# Substitutions in a nanobody against 2-isopropylmalate synthase

The target is bacterial 2-isopropylmalate synthase: MGRSAFAHKGGVHVSAVTKNSAAYEHMPPELVGNSRRVLVSDMAGKSNIAYKAKALGIDLDKKNALGKVVREVKLMEDKGYQFDAADGSLSVLMKKAVGQFVEPFTLECFSVVTSRTLDNPCLSQATIKISVGGEEELTAAEGNGPVNALDHALRKALTKFYPQIKEMHLVDFKVRTLEGSEGTAAGVRVLLDSTDGSELWSTTGVSENIIEASWQALIDSIEYKLSKDRKKR

The starting nanobody, numbered sequentially along its chain: EVQLVESGGGLVQPGRSLTLSCAASGSTFSFSVSGWYRQAPGKQRELVAAIGSQGTYYADSVKGRFTISRDNAKNSIYLQMNSLRPEDTALYYCARKDGGRGSYYYWGQGTQVTVSS

All structures and binding outcomes here are computed predictions, not measurements.

## Trial 1: Gly52Ile and Ser103Arg

What happens when CDR2 takes Gly52Ile and CDR3 takes Ser103Arg? Predicted affinity is far lower, and the starting sequence remains the working design. Originally, Gly52 grazes target Val171 and Asp172, while Ser103 shares a backbone hydrogen bond with target Asp84. The variant cannot be placed reliably on the target. Either larger side chain might crowd the interface, but their effects cannot be separated.

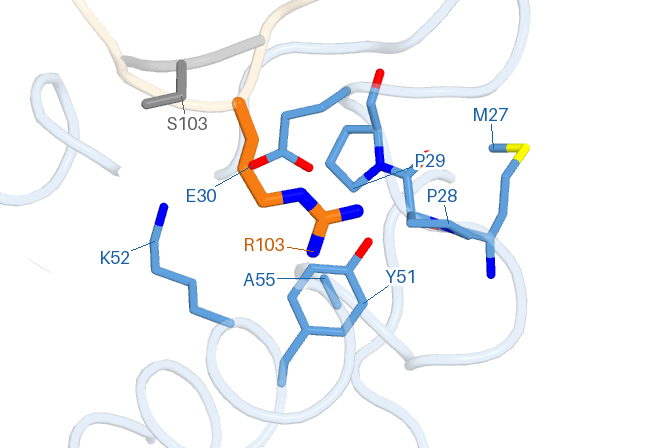
Ser103Arg overlaid on the earlier pose, with the old side chain gray, the new one orange, and target residues including Glu30, Tyr51 and Lys52 blue. Dashes in these pictures mark polar contacts in a single prediction; the discussion ignores those that don't recur across predictions.

## Trial 2: Tyr105Leu

How does Tyr105Leu in CDR3 fare? It is predicted to be neutral and is not kept. Tyrosine rests against target Leu200, whereas leucine finds no lasting partner as the binder shifts. That ring contact appears dispensable.

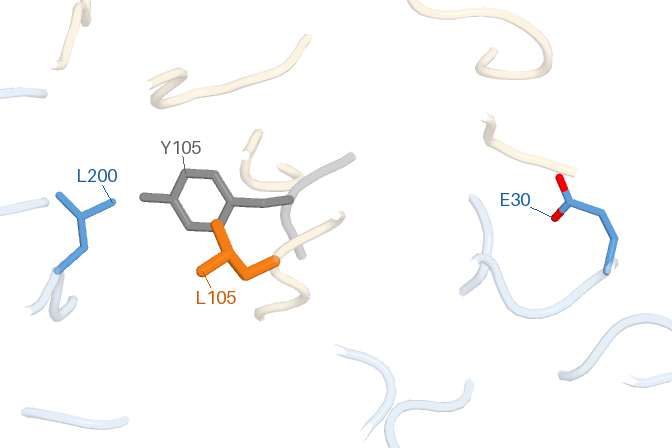
Tyr105Leu with target Glu30 and Leu200.

## Trial 3: Gly102Val

What does Gly102Val do in CDR3? Predicted affinity is about the same, so glycine stays. Glycine brushes target Asp84 and Ala85, and valine, in a shifted pose, only brushes target Gln82 and Asp84. The added hydrophobic surface seems to find little to cover.

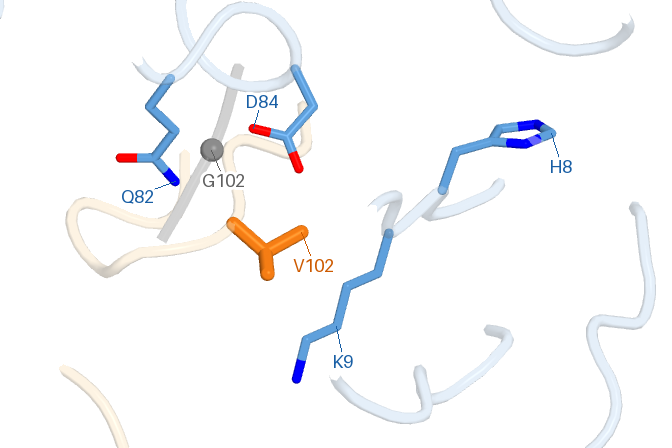
Gly102Val overlaid in the new pose, with target His8, Lys9, Gln82 and Asp84.

## Trial 4: Gly100Val

What about Gly100Val, in the same loop? The predicted effect is neutral, and the working design is unchanged. Glycine lightly touches target Gln82, while valine has no persistent contact. As the binder moves, its Ser32 meets target Lys174 and its Tyr105 leaves target Leu200, changes that may offset each other.

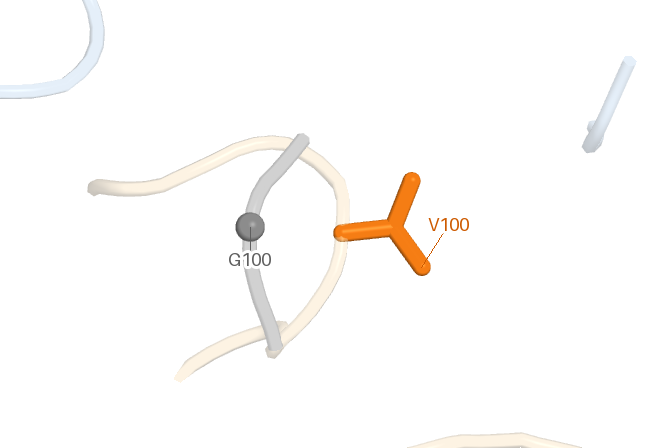
Gly100Val overlaid in the new pose, with no target residue near enough to draw.

## Trial 5: Ser103Tyr

How does CDR3 respond to Ser103Tyr? Predicted affinity hardly changes, and serine is retained. Serine's backbone hydrogen bond with target Asp84 gives way to tyrosine packing against target Lys52 and Asp87, apparently an even trade.

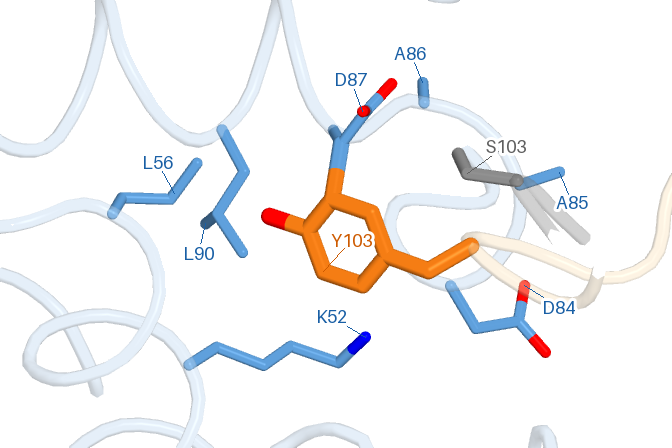
Ser103Tyr with target Lys52, Leu56, Asp84 and Asp87.

## Trial 6: Gln54Leu and Tyr104Phe

What follows from pairing Gln54Leu in CDR2 with Tyr104Phe in CDR3? The variant is expected to be a stronger binder and becomes the working design. Like glutamine, Leu54 lies along the target strand from Leu170 to Phe173 and shares a backbone hydrogen bond with Val171. Tyr104 skims target Ser35 and Val38, while Phe104 packs against target Arg36 in a shifted pose. Both substitutions remove polar groups, which may make burial easier, but neither can be credited alone.

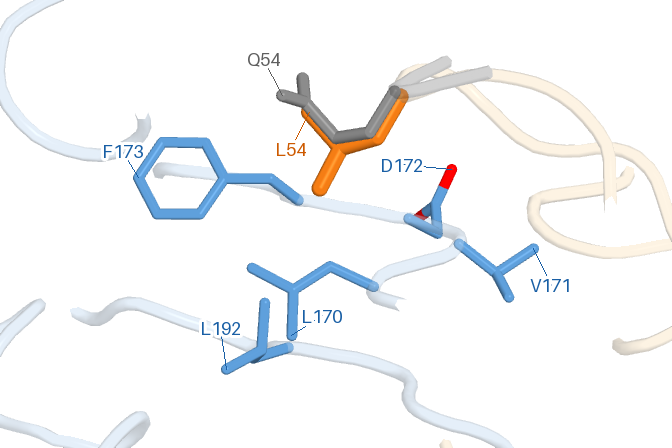
Gln54Leu with target Leu170 through Phe173 and Leu192.

## Trial 7: Ser53Met

What does Ser53Met do in CDR2? It is predicted to be deleterious and is dropped. Methionine preserves the binder's backbone hydrogen bonds to target Val171 and Asp172, and packs against Asp172. However, serine's hydroxyl bonds to target Asp172 and the Phe173 backbone disappear, and binder Val33 loses touch with target Val171. These losses seem to outweigh gains elsewhere, such as binder Ala50 meeting target Leu200.

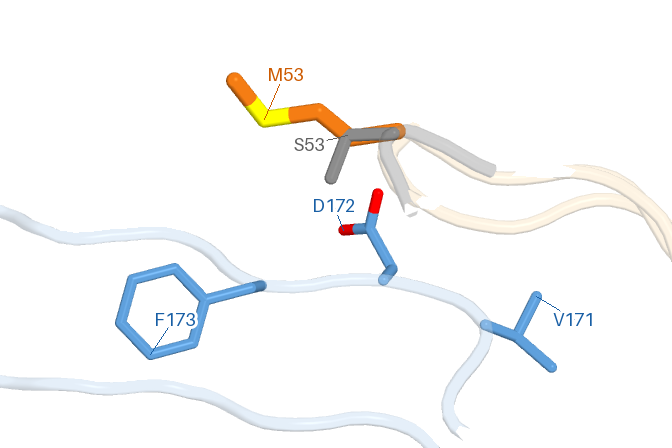
Ser53Met with target Val171, Asp172 and Phe173.

## Trial 8: Gly102Ser

How does Gly102Ser in CDR3 turn out? The predicted effect is positive, and it is carried forward. Like glycine, Ser102 only grazes the target, near Ala85 and now Asp84, so its own contacts explain little. Its neighbour Ser103, however, gains packing against target Asp87 and a hydrogen bond to that residue's backbone. Serine may settle the loop in a way that valine at 102 does not.

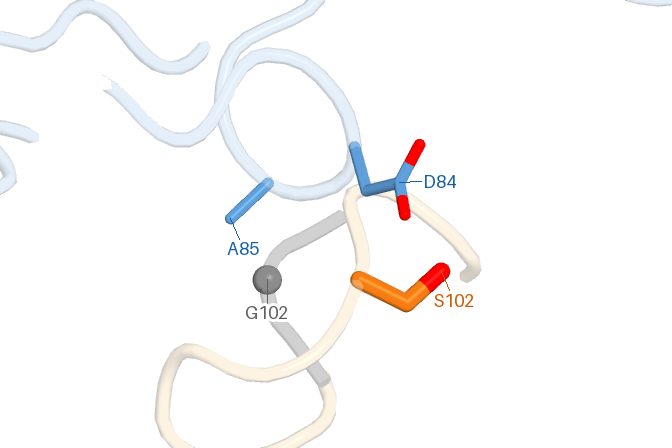
Gly102Ser with target Asp84 and Ala85.

## Trial 9: Ser103Trp

What happens with Ser103Trp in CDR3? Predicted affinity is lower, so serine stays. In the working design, its hydroxyl bonds to the target backbone from Asp84 through Asp87. Tryptophan keeps the backbone-to-backbone bond with Asp84 and packs broadly, reaching target Lys52 and Leu56, but loses the hydroxyl network. That network is absent when tyrosine is tried in trial 5, which may explain why an aromatic ring carries a cost only now.

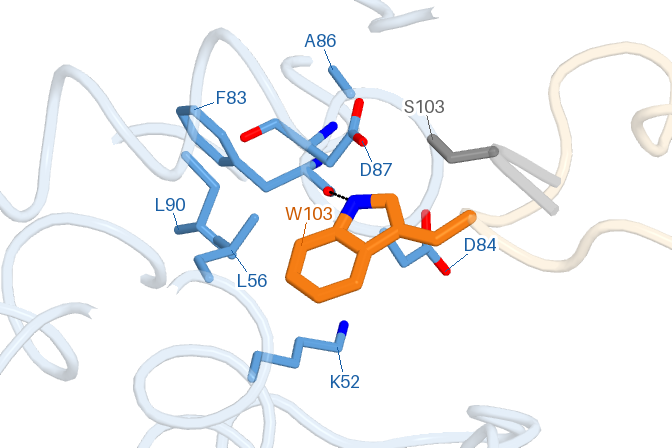
Ser103Trp with target Lys52, Leu56, Asp84 and Asp87.

## Trial 10: Gly100Asp

What does a negative charge, Gly100Asp, do in CDR3? It is predicted to be beneficial and joins the working design. Glycine's backbone hydrogen bond to target Gln82 is replaced by packing and a salt bridge with target Arg176. Since valine here is neutral in an earlier design, charge pairing is a likelier explanation than added size.

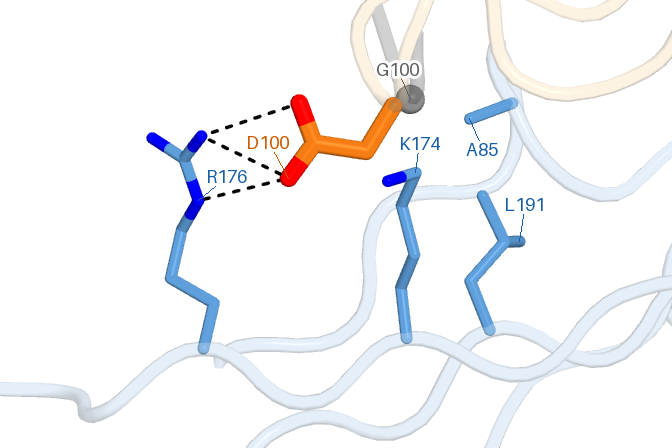
Gly100Asp with target Ala85, Lys174, Arg176 and Leu191.

## Trial 11: Val33Phe, Leu54Phe, Asp100Gly and Ser102Val

How do Val33Phe in CDR1, Leu54Phe in CDR2, and Asp100Gly and Ser102Val in CDR3 act together? The variant is expected to be a much weaker binder and is discarded. In the working design, Val33 sits against target Val171, Asp172, Asp193 and Leu200, and Leu54 lines the Val171 strand. Phenylalanines might overfill these spaces, while the CDR3 substitutions remove the salt bridge to target Arg176 and the serine from trial 8. No dependable pose emerges, so the cause stays unresolved.

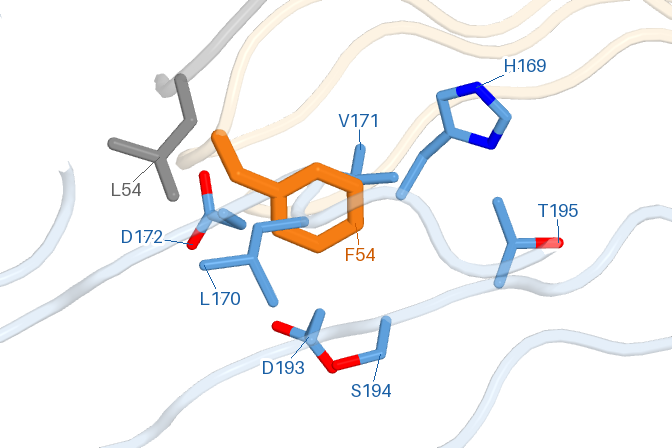
Leu54Phe overlaid on the earlier pose, with target His169 through Asp172 and Asp193 through Thr195.

## Trial 12: Ser53Asn, Gly55Glu, Gly99Glu and Tyr105Gln

How do Ser53Asn and Gly55Glu in CDR2 combine with Gly99Glu and Tyr105Gln in CDR3? Predicted affinity is higher, and all four are carried forward. Asn53 trades serine's side-chain bond to target Asp172 for packing but keeps the bond to the Phe173 backbone. Where Gly55 only skims target Val171, Glu55 packs against target His169 and Leu170, hydrogen bonds to the histidine and pairs backbones with the leucine. It also approaches the like-charged target Asp151.

Position 99 goes from faint contact to packing against target Lys174 and forming a salt bridge with Arg176, which binder Asp100 gives up. Gln105 and Val33 lose contact with target Leu200. Binder Ser32 gains a hydrogen bond to target Asp193, and binder Ser102 to the backbones of target Ala85 and Ala86. The extended strand pairing may help, but this trial isolates no single substitution.

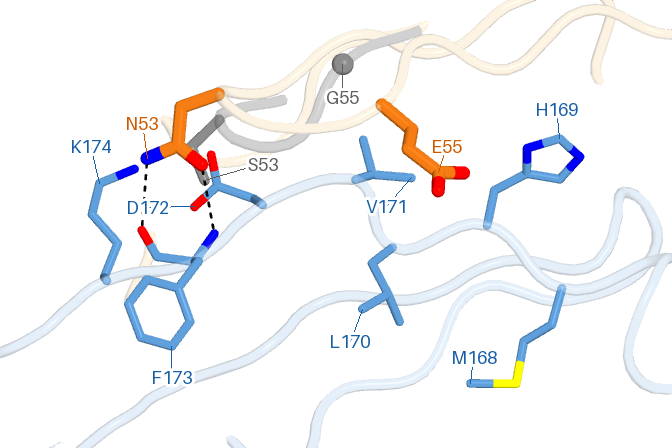
Ser53Asn and Gly55Glu overlaid in the new pose, with target Met168 through Lys174.

## Trial 13: Asn53Leu

What does Asn53Leu do in CDR2? The predicted effect is negative, and asparagine stays. Leucine retains the backbone hydrogen bonds and adds packing against target Lys174, but cannot bond to the target's Phe173 backbone. Binder Glu55 also stops packing against target Leu170. Serine and asparagine both make the Phe173 bond, while methionine and leucine both lack it, suggesting that it matters more than extra packing.

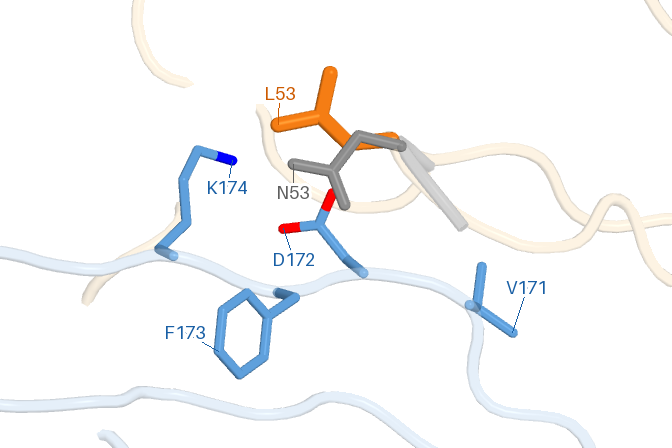
Asn53Leu with target Val171 through Lys174.

## Trial 14: Val33Arg, Ile51Tyr, Glu55Tyr and Asp100Asn

What comes of Val33Arg in CDR1, Ile51Tyr and Glu55Tyr in CDR2, and Asp100Asn in CDR3? The set is predicted to be strongly deleterious and is not kept. Beforehand, Val33 packs against target Val171 and Asp193, Glu55 engages target His169 and Leu170, and Ile51 and Asp100 make only glancing contacts. The variant has no trustworthy modelled position. Crowding along the target strands is plausible, but no individual substitution can be blamed.

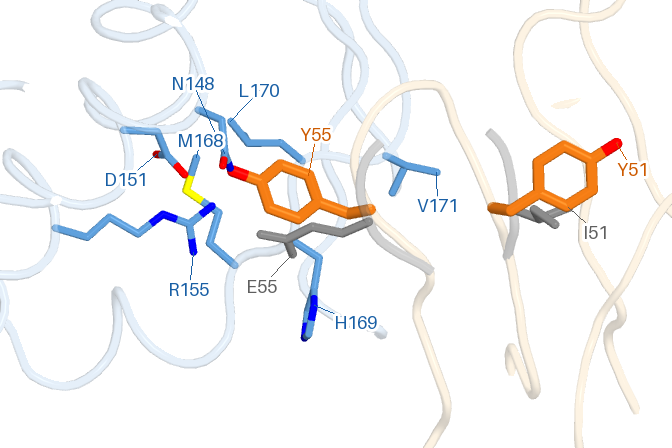
Glu55Tyr and Ile51Tyr overlaid on the earlier pose, with target Asp151, Arg155 and Met168 through Val171.

## Trial 15: Glu99Gly

What happens when Glu99Gly restores glycine in CDR3? It is predicted to be neutral, and the working design keeps glutamate. The salt bridge with target Arg176 disappears, and packing against target Lys174 fades to a light touch. Glu99 therefore seems unnecessary for the gain in trial 12, a reminder that a modelled salt bridge need not raise predicted affinity.

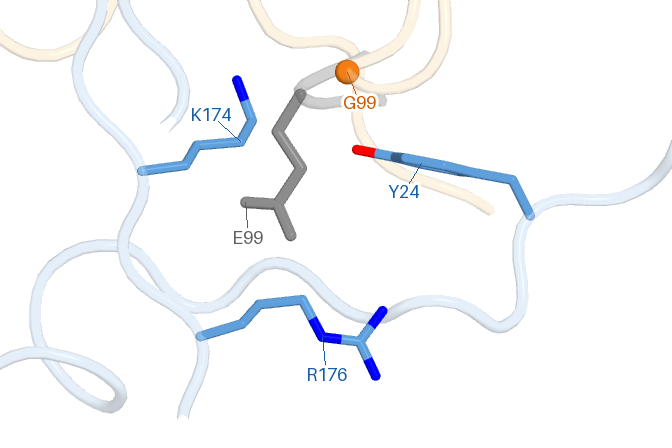
Glu99Gly with target Tyr24, Lys174 and Arg176.

## The resulting design and what the target favors

The best design comes from trial 12 and is expected to be a far stronger binder than the start. It carries Ser53Asn, Gln54Leu, Gly55Glu, Gly99Glu, Gly100Asp, Gly102Ser, Tyr104Phe and Tyr105Gln, and its interface is modelled with confidence.

Its sequence is: EVQLVESGGGLVQPGRSLTLSCAASGSTFSFSVSGWYRQAPGKQRELVAAIGNLETYYADSVKGRFTISRDNAKNSIYLQMNSLRPEDTALYYCARKDEDRSSFQYWGQGTQVTVSS

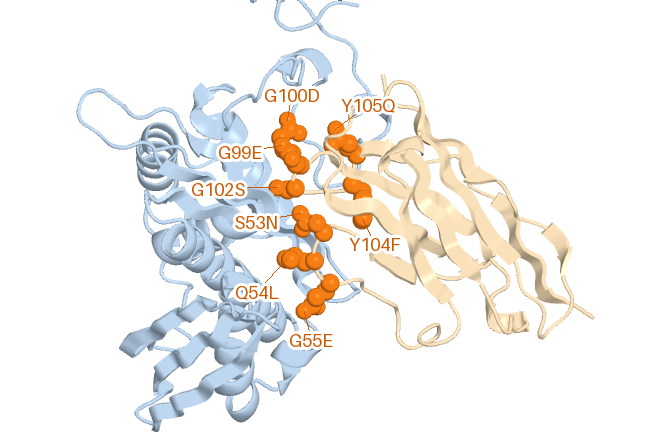
The whole final complex, with the target pale blue, the binder pale orange and side chains that differ from the start as orange spheres.

The predictions favor a CDR2 that pairs with the target strand from His169 to Phe173. Binder position 53 suits a small polar side chain that can bond to the Phe173 backbone. Leucine at 54 and glutamate at 55 fit alongside it, although each arrives with other substitutions. Binder Val33 and Tyr57 add packing, Phe104 now covers target Leu200, and Lys97 forms a salt bridge with target Asp193.

In CDR3, the predictions favor serines at 102 and 103, with a hydroxyl reaching the target backbone around Ala85 to Asp87. An acidic residue near target Arg176 can help, as at 100, though a second at 99 appears dispensable. They disfavor hydrophobic side chains at 53 and tryptophan in place of a hydrogen-bonded Ser103. Added bulk at 33, 51 or 52, or aromatic rings at 54 or 55, also looks risky, though that evidence comes only from combined substitutions.